The target is 2-C-methyl-D-erythritol 4-phosphate cytidylyltransferase from Mycoplasmatota.

Target sequence: MYSALIVAAGGGTRMHLSYNKIFCEIRGKAMLLYSVDAFRADPEFDEIVIVHAPNEATEVKKLLGDRDVRLVPGGASRQESVRNGLEAINNPIVFIHDAARPNLRQADLDKLKAHLTDAPALVLGVKSKDTLKTVENGVISGSVDREKTYSIQTPQVFPTERIRLAHALCAGAPIPYTDDTTVYTAGLGEPVTLVEGDYGNIKVTTMSDLVLLEDIL

Starting minibinder: KVEKYLNRFINQHKEGILTDKQFATAIYLALGLLAEKFPDDKKVQKKYKKLKKEYKKVKKSDEKDIKKNLKKFLKASKEFYEEAKKAQ

Predicted complex (target, then binder):
């Protein structure tokens, strides 16, 4: 049995909304609920924890209705929010997922599960379809080998006690890490295995992302 | 490698980065890695069970008891660590 930790504590957004984007509706259903229901539909997930912004507990509870989900208030950063949520996890393996990725498919979960026999820590990722460059002061400064370069998605999957230890080791980092693979490698020095993701598993960062999702959800 | 983690947590606690409870949690998690290496060693596992008891007391502590309970937990941590080193 697995645990899902859904990160919904929300930082800044390029969508310029007066409220957290996880409440935006796609096909009449709040973005958060797509992520929640993806895990609820999988019988191997018997524990779902949502980390929410501290001032949004009532709104999240109302949205969830009768869903059997536990709530944990987040912290000042994504890193702190995940650390808070990990305190509530009871299963040996946790899938950490961004609420802003509402198009998580069963096939993505199945691929991650299939790889757990081979490696303890996993992440979904996809190659860029475009040529990648580095830029300094508005001028191209170098090329990136796109055959070796992946855009990292969620879920990110870890042994629960090891990702907890990694977060403890990374406490007090001067700049908070933005994903858990970086916490894991910086804290423990242990590898995270890439699993080929799906291009449709997009993170909602702009209004055009919502428009796209209306067509594919 | 566990020793490196323990030293980092000691420094972070000394610098005020970790609260007493966060420090106990970090130490307990690091020592748990060491306990996993000796699953059949009765002396190591007995001391690990005592360590777990003392850890739980720290987690439940209020301001009045936290320093006393942390001291007991750290003593149990040292005893466990010494026993695990003998088992290597």
């Amino acid at each position: 049995m697995y645990s899902a930790l859904i990160v919904a504590a929300g930082g800044g957004t390029r969508m310029h909304l007066s409220y957290n984007k996880i409440f935006c509706e796609i096909r009449g259903k709040a973005m958060l609920l797509y992520s929640v229901d993806a895990f609820r539909a999988d019988p191997e997930f018997d524990e779902i924890v949502i980390v929410h912004a501290p001032n949004e507990a009532t709104e999240v509870k109302k949205l969830l209705g009768d869903r059997d989900v536990r709530l944990v208030p987040g912290g000042a950063s994504r890193q702190e929010s995940v650390r808070n949520g990990l305190e509530a996890i009871n299963n040996p393996i946790v899938f950490i997922h961004d609420a802003a990725r509402p198009n998580l498919r069963q096939a993505d979960l199945d691929k991650l599960k299939a790889h757990l026999t081979d490696a303890p820590a996993l992440v979904l990722g996809v190659k860029s379809k475009d040529t990648l460059k580095t830029v300094e002061n508005g001028v191209i400064s170098g090329s990136v080998d796109r055959e070796k370069t992946y855009s990292i998605q969620t879920p990110q999957v870890f042994p629960t006690e090891r990702i907890r230890l990694a977060h403890a080791l990374c406490a007090g980092a001067p700049i908070p890490y933005t994903d858990d693979t970086t916490v894991y490698t910086a804290g423990l020095g242990e590898p995270v295995t890439l699993v080929e993701g799906d291009y449709g598993n997009i993170k909602v960062t702009t209004m055009s992302d919502l428009v796209l999702l209306e067509d594919i959800l | 490698k566990v020793e490196k983690y323990l030293n980092r947590f000691i420094n972070q606690h000394k610098e005020g980065i970790l609260t007493d409870k966060q420090f106990a949690t970090a130490i307990y998690l690091a020592l748990g890695l060491l306990a996993e290496k000796f699953p059949d060693d009765k002396k190591v596992q007995k001391k690990y069970k005592k360590l777990k008891k003392e850890y739980k007391k720290v987690k439940k502590s209020d301001e009045k008891d936290i320093k006393k309970n942390l001291k007991k937990f750290l003593k149990a941590s040292k005893e466990f660590y010494e026993e695990a080193k003998k088992a290597q």

All structures and binding effects described here come from computational prediction, not from laboratory measurement.

## Q12R

How does the Q12R variant stack up against the starting design on predicted binding? It falls behind. Q12, in the binder's first helix, hydrogen-bonds to the backbone of target A171, whereas the arginine variant cannot be placed reliably. A longer, charged side chain may be poorly suited to making that bond.

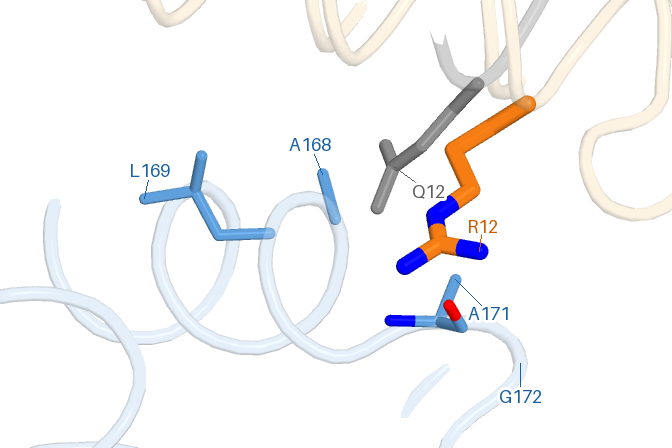
Q12R beside target A168, L169, A171 and G172, with the old side chain gray, the new one orange and target residues blue. In every panel, a dashed line is a polar contact in that particular model; the text goes by what most predictions agree on, which may be fewer bonds.

## R8K

If we make R8K, do we lose affinity? No, predicted affinity holds about steady. In the first helix, arginine and lysine both rest against target L169 and hydrogen-bond to its backbone, so either long, basic side chain seems to serve. The running best keeps R8.

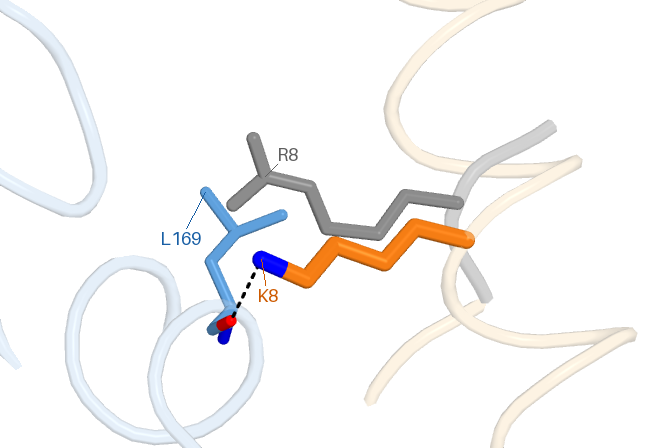
R8K beside target L169.

## T25S

Is the T25S variant a gain or a loss for predicted binding? Seemingly neither. T25, in the binder's second helix, has no consistent contact with the target, and serine only grazes target E87. Removing a methyl group here appears to matter little, and T25 stays.

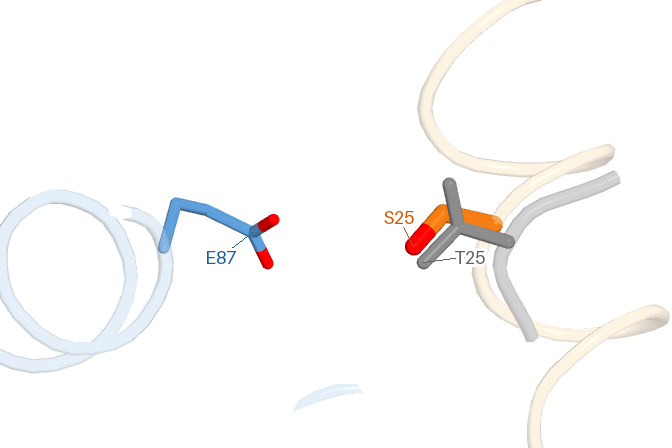
T25S near target E87.

## L29Y

Would L29Y strengthen how the binder grips the target? No, the modelled grip weakens. L29, in the second helix, lies against target R164 and L165, while tyrosine leaves the binding position uncertain. Its rigid ring and hydroxyl may fit poorly where leucine supplies compact, nonpolar contact.

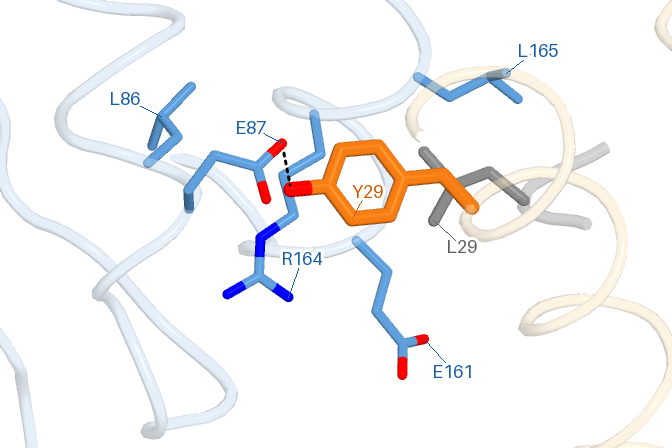
L29Y among target L86, E87, E161, R164 and L165.

## F9L

Is the F9L variant worse at binding the target than the running best? No, it is predicted to be far better, and it becomes the running best. F9, in the first helix, touches target L165, A168 and L169, and leucine keeps only A168 and L169.

Other contacts shift too. Binder A30 now meets target L165, binder I17 reaches target G172, and the Q12 hydrogen bond moves from the backbone of A171 to that of L169. Binder L33 leaves L165, and binder E36 draws away from the like-charged target E161. The smaller side chain may let the helices settle more comfortably against the target.

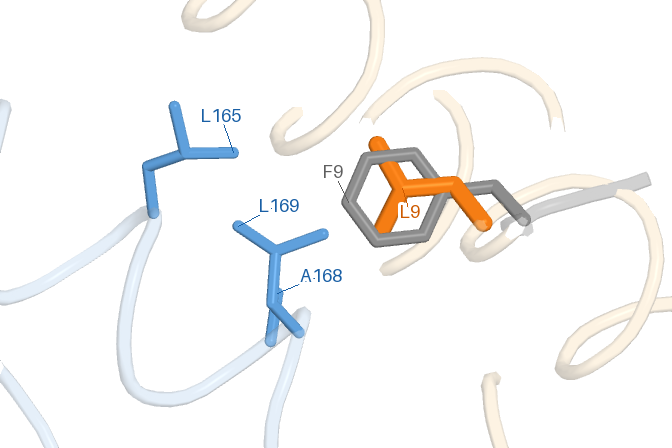
F9L beside target L165, A168 and L169.

## L29K

Would the L29K variant be a stronger or a weaker candidate for binding the target? Far weaker, by prediction. In the running best, binder L29 sits against target E161, R164 and L165, but lysine yields no dependable complex. Although it could in principle pair with E161, it would also bring positive charge near R164 and give up leucine's branched, nonpolar tip.

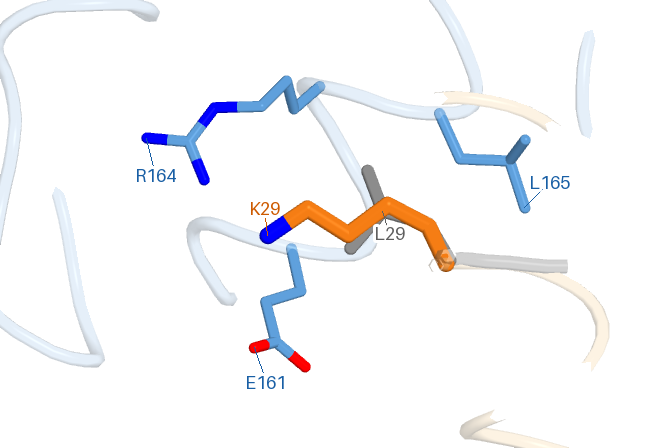
L29K laid onto the earlier design's pose, beside target E161, R164 and L165.

## L18W

How does the L18W variant compare with the running best on computed binding? It is far behind. L18, in the loop between the binder's first and second helices, only brushes target R83, A168 and A171. With tryptophan, no convincing arrangement emerges, perhaps because its double ring is too large for the space.

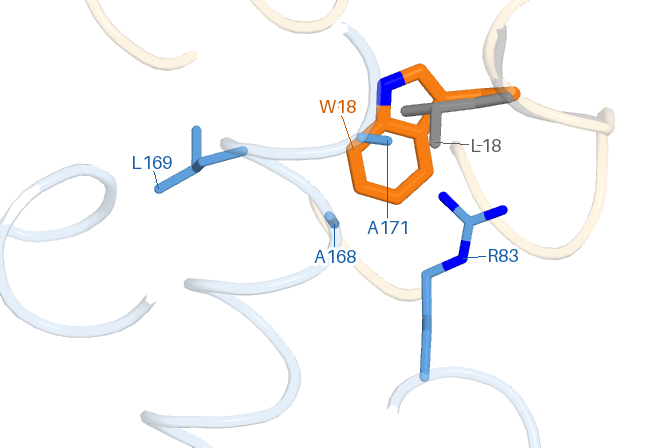
L18W laid onto the earlier design's pose, near target R83, A168, L169 and A171.

## A30Q

If we make A30Q, do we lose affinity? Yes, predicted affinity falls sharply. A30, in the binder's second helix, presses its methyl group against target L165, and the glutamine variant has no trustworthy placement. A longer, polar side chain probably crowds this close, hydrophobic contact.

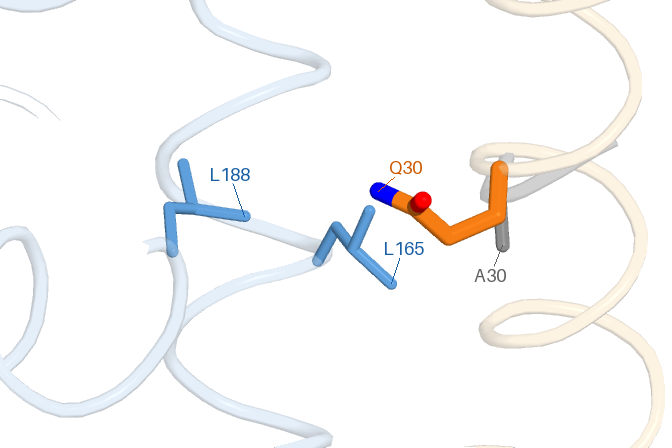
A30Q laid onto the earlier design's pose, near target L165 and L188.

## L29A

Is the L29A variant a gain or a loss for binding? A large loss, according to the model. Alanine removes most of the side chain that reaches target E161, R164 and L165, and the binder's position becomes unclear. Avoiding bulk and charge is apparently not enough: this site also needs filling.

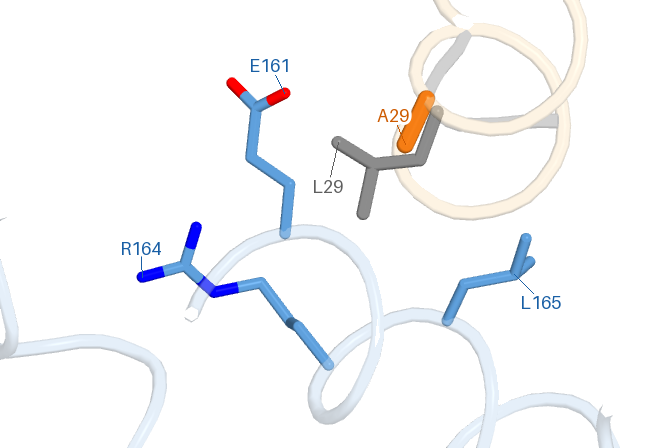
L29A laid onto the earlier design's pose, beside target E161, R164 and L165.

## L29W

Would L29W strengthen the binder's hold on the target? No, the predicted hold is much weaker. Leucine's contacts with target E161, R164 and L165 give way to an unresolved binding position. Since tyrosine, lysine and alanine also lose ground, the site seems to select for leucine's size and shape as well as its hydrophobicity.

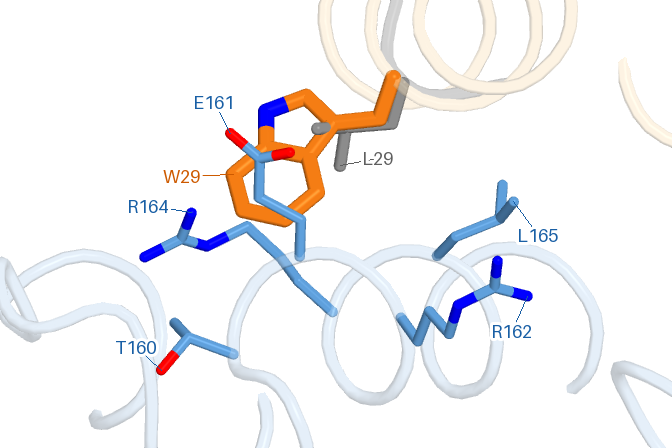
L29W laid onto the earlier design's pose, among target T160, E161, R162, R164 and L165.

## L33K

Is the L33K variant worse at binding than the running best? Yes, it is computed to be far worse. L33, further along the binder's second helix, leans on target R162, while the lysine variant finds no reliable fit. Replacing a nonpolar contact with a positive charge beside arginine plausibly causes repulsion.

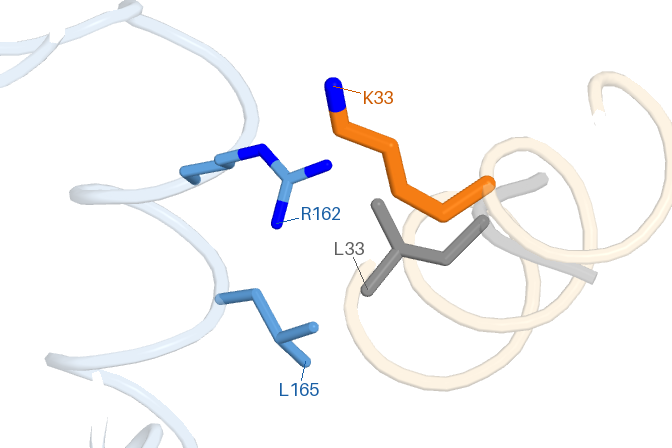
L33K laid onto the earlier design's pose, near target R162 and L165.

## A30Y

Would the A30Y variant be a stronger or a weaker candidate? Much weaker, the prediction suggests. Alanine fits against target L165, but tyrosine leaves the complex poorly defined. Together with the glutamine result, this points to little spare room at binder position 30.

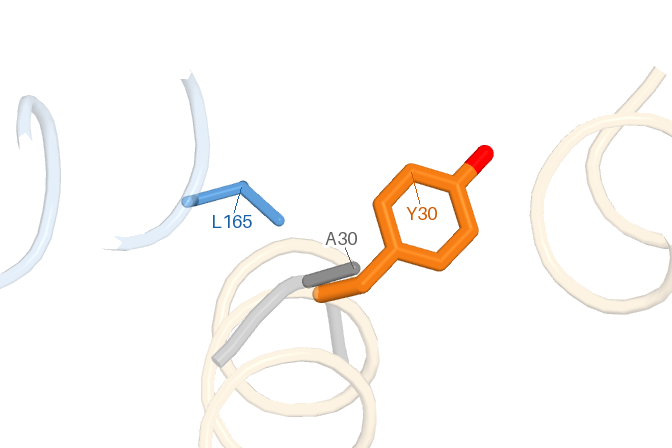
A30Y beside target L165.

## L18F

How does the L18F variant stack up against the running best? It comes out ahead on predicted binding and becomes the new running best, carrying F9L with it. Where leucine only skims target R83, A168 and A171, phenylalanine settles onto A168. A single ring seems to fill a gap that tryptophan may overfill.

Binder Q12 also gains hydrogen bonds to the backbone of target A168 and A171, and binder L33 regains target L165. In exchange, binder K1 loses a hydrogen bond to the backbone of target L188, and binder I17 leaves target G172.

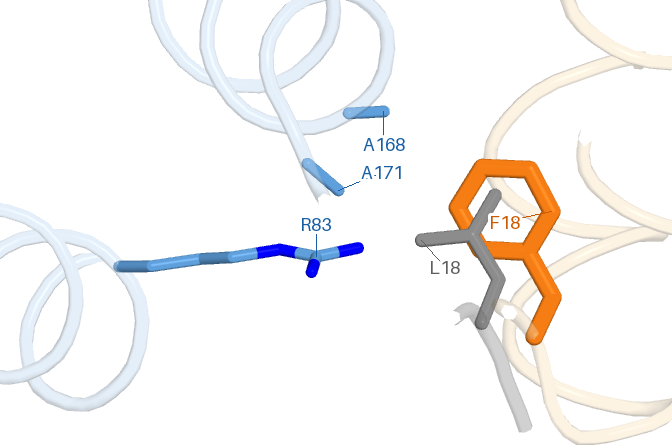
L18F near target R83, A168 and A171.

## R8K with L9 and F18

If we make R8K in this newer background, do we lose affinity? No, computed affinity is again about level. Lysine reproduces arginine's packing against target L169 and its hydrogen bond to that residue's backbone. The running best retains R8.

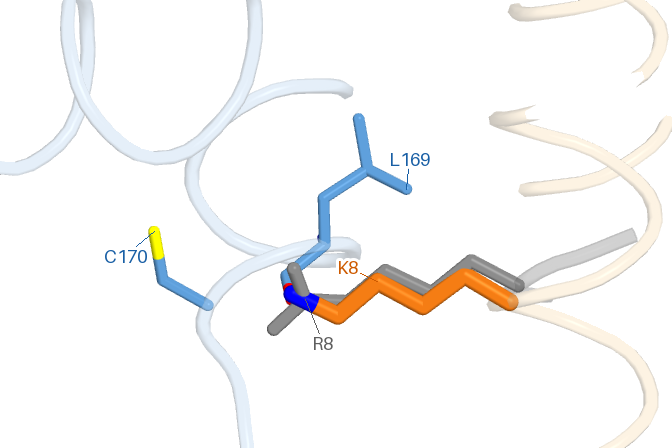
R8K beside target L169 and C170.

## F38L

Is the F38L variant a gain or a loss for binding? The model indicates a large loss. F38, in the loop after the binder's second helix, makes no lasting contact with the target, yet the leucine variant cannot be positioned with confidence. Interface contacts do not explain this, though the ring may support the binder's own fold.

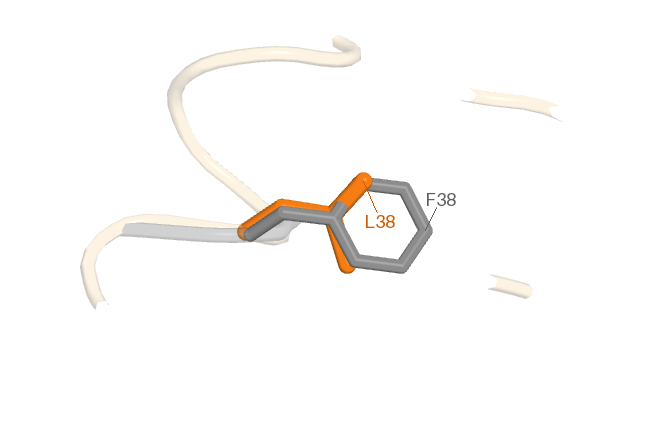
F38L laid onto the earlier design's pose, with no target residue close enough to be drawn.

## E36V

Would E36V tighten the binder's grip? No, it is predicted to loosen it greatly. In the running best, E36 in the second helix lies near the like-charged target E161 but also forms a salt bridge with target R162. The valine variant has no settled placement. Losing the bridge may outweigh any relief from repulsion, and valine is also less favorable in helices.

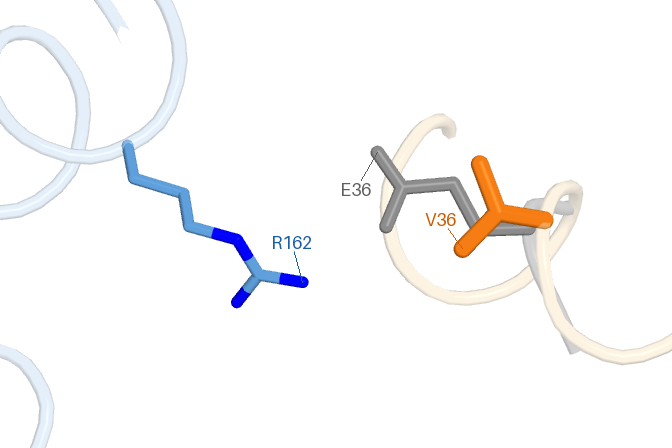
E36V laid onto the earlier design's pose, beside target R162.

## What the target wants

The overall best design carries F9L and L18F. It is predicted to bind far better than the starting design, with a confidently modelled interface.

Final sequence: KVEKYLNRLINQHKEGIFTDKQFATAIYLALGLLAEKFPDDKKVQKKYKKLKKEYKKVKKSDEKDIKKNLKKFLKASKEFYEEAKKAQ

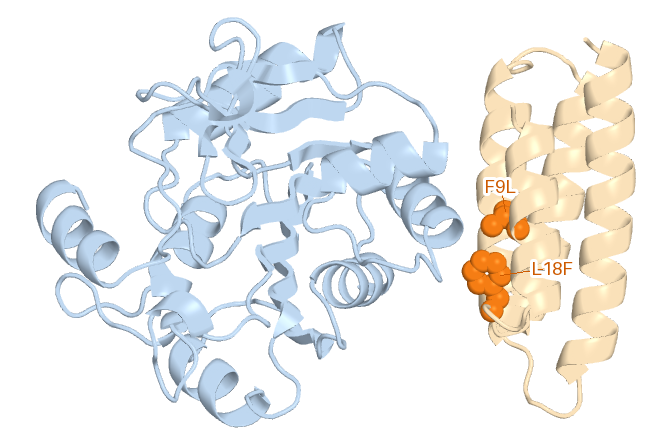
The whole final complex, with the target pale blue, the binder pale orange and side chains that differ from the start as orange spheres.

The predictions favor closely fitted nonpolar side chains along the target helix bearing L165, A168 and L169. On the binder, that means leucine over phenylalanine at 9, phenylalanine at 18, leucine at 29 and 33, and a small alanine at 30. Binder Y5 packs against target L165, L169 and L188, and binder I17 against target A171, though neither is varied here.

Around this patch, the predictions favor polar partners for the target's backbone and charges. Binder Q12 hydrogen-bonds to the backbone of A168, L169 and A171, arginine or lysine at 8 to that of L169, and Y5 to that of L188. Binder E36 pairs with target R162.

The modelled results argue against enlarging position 30, tryptophan at 18, arginine at 12, lysine at 33, valine at 36, and smaller, aromatic or positively charged replacements at 29. They also favor keeping F38, even though it lies away from the interface.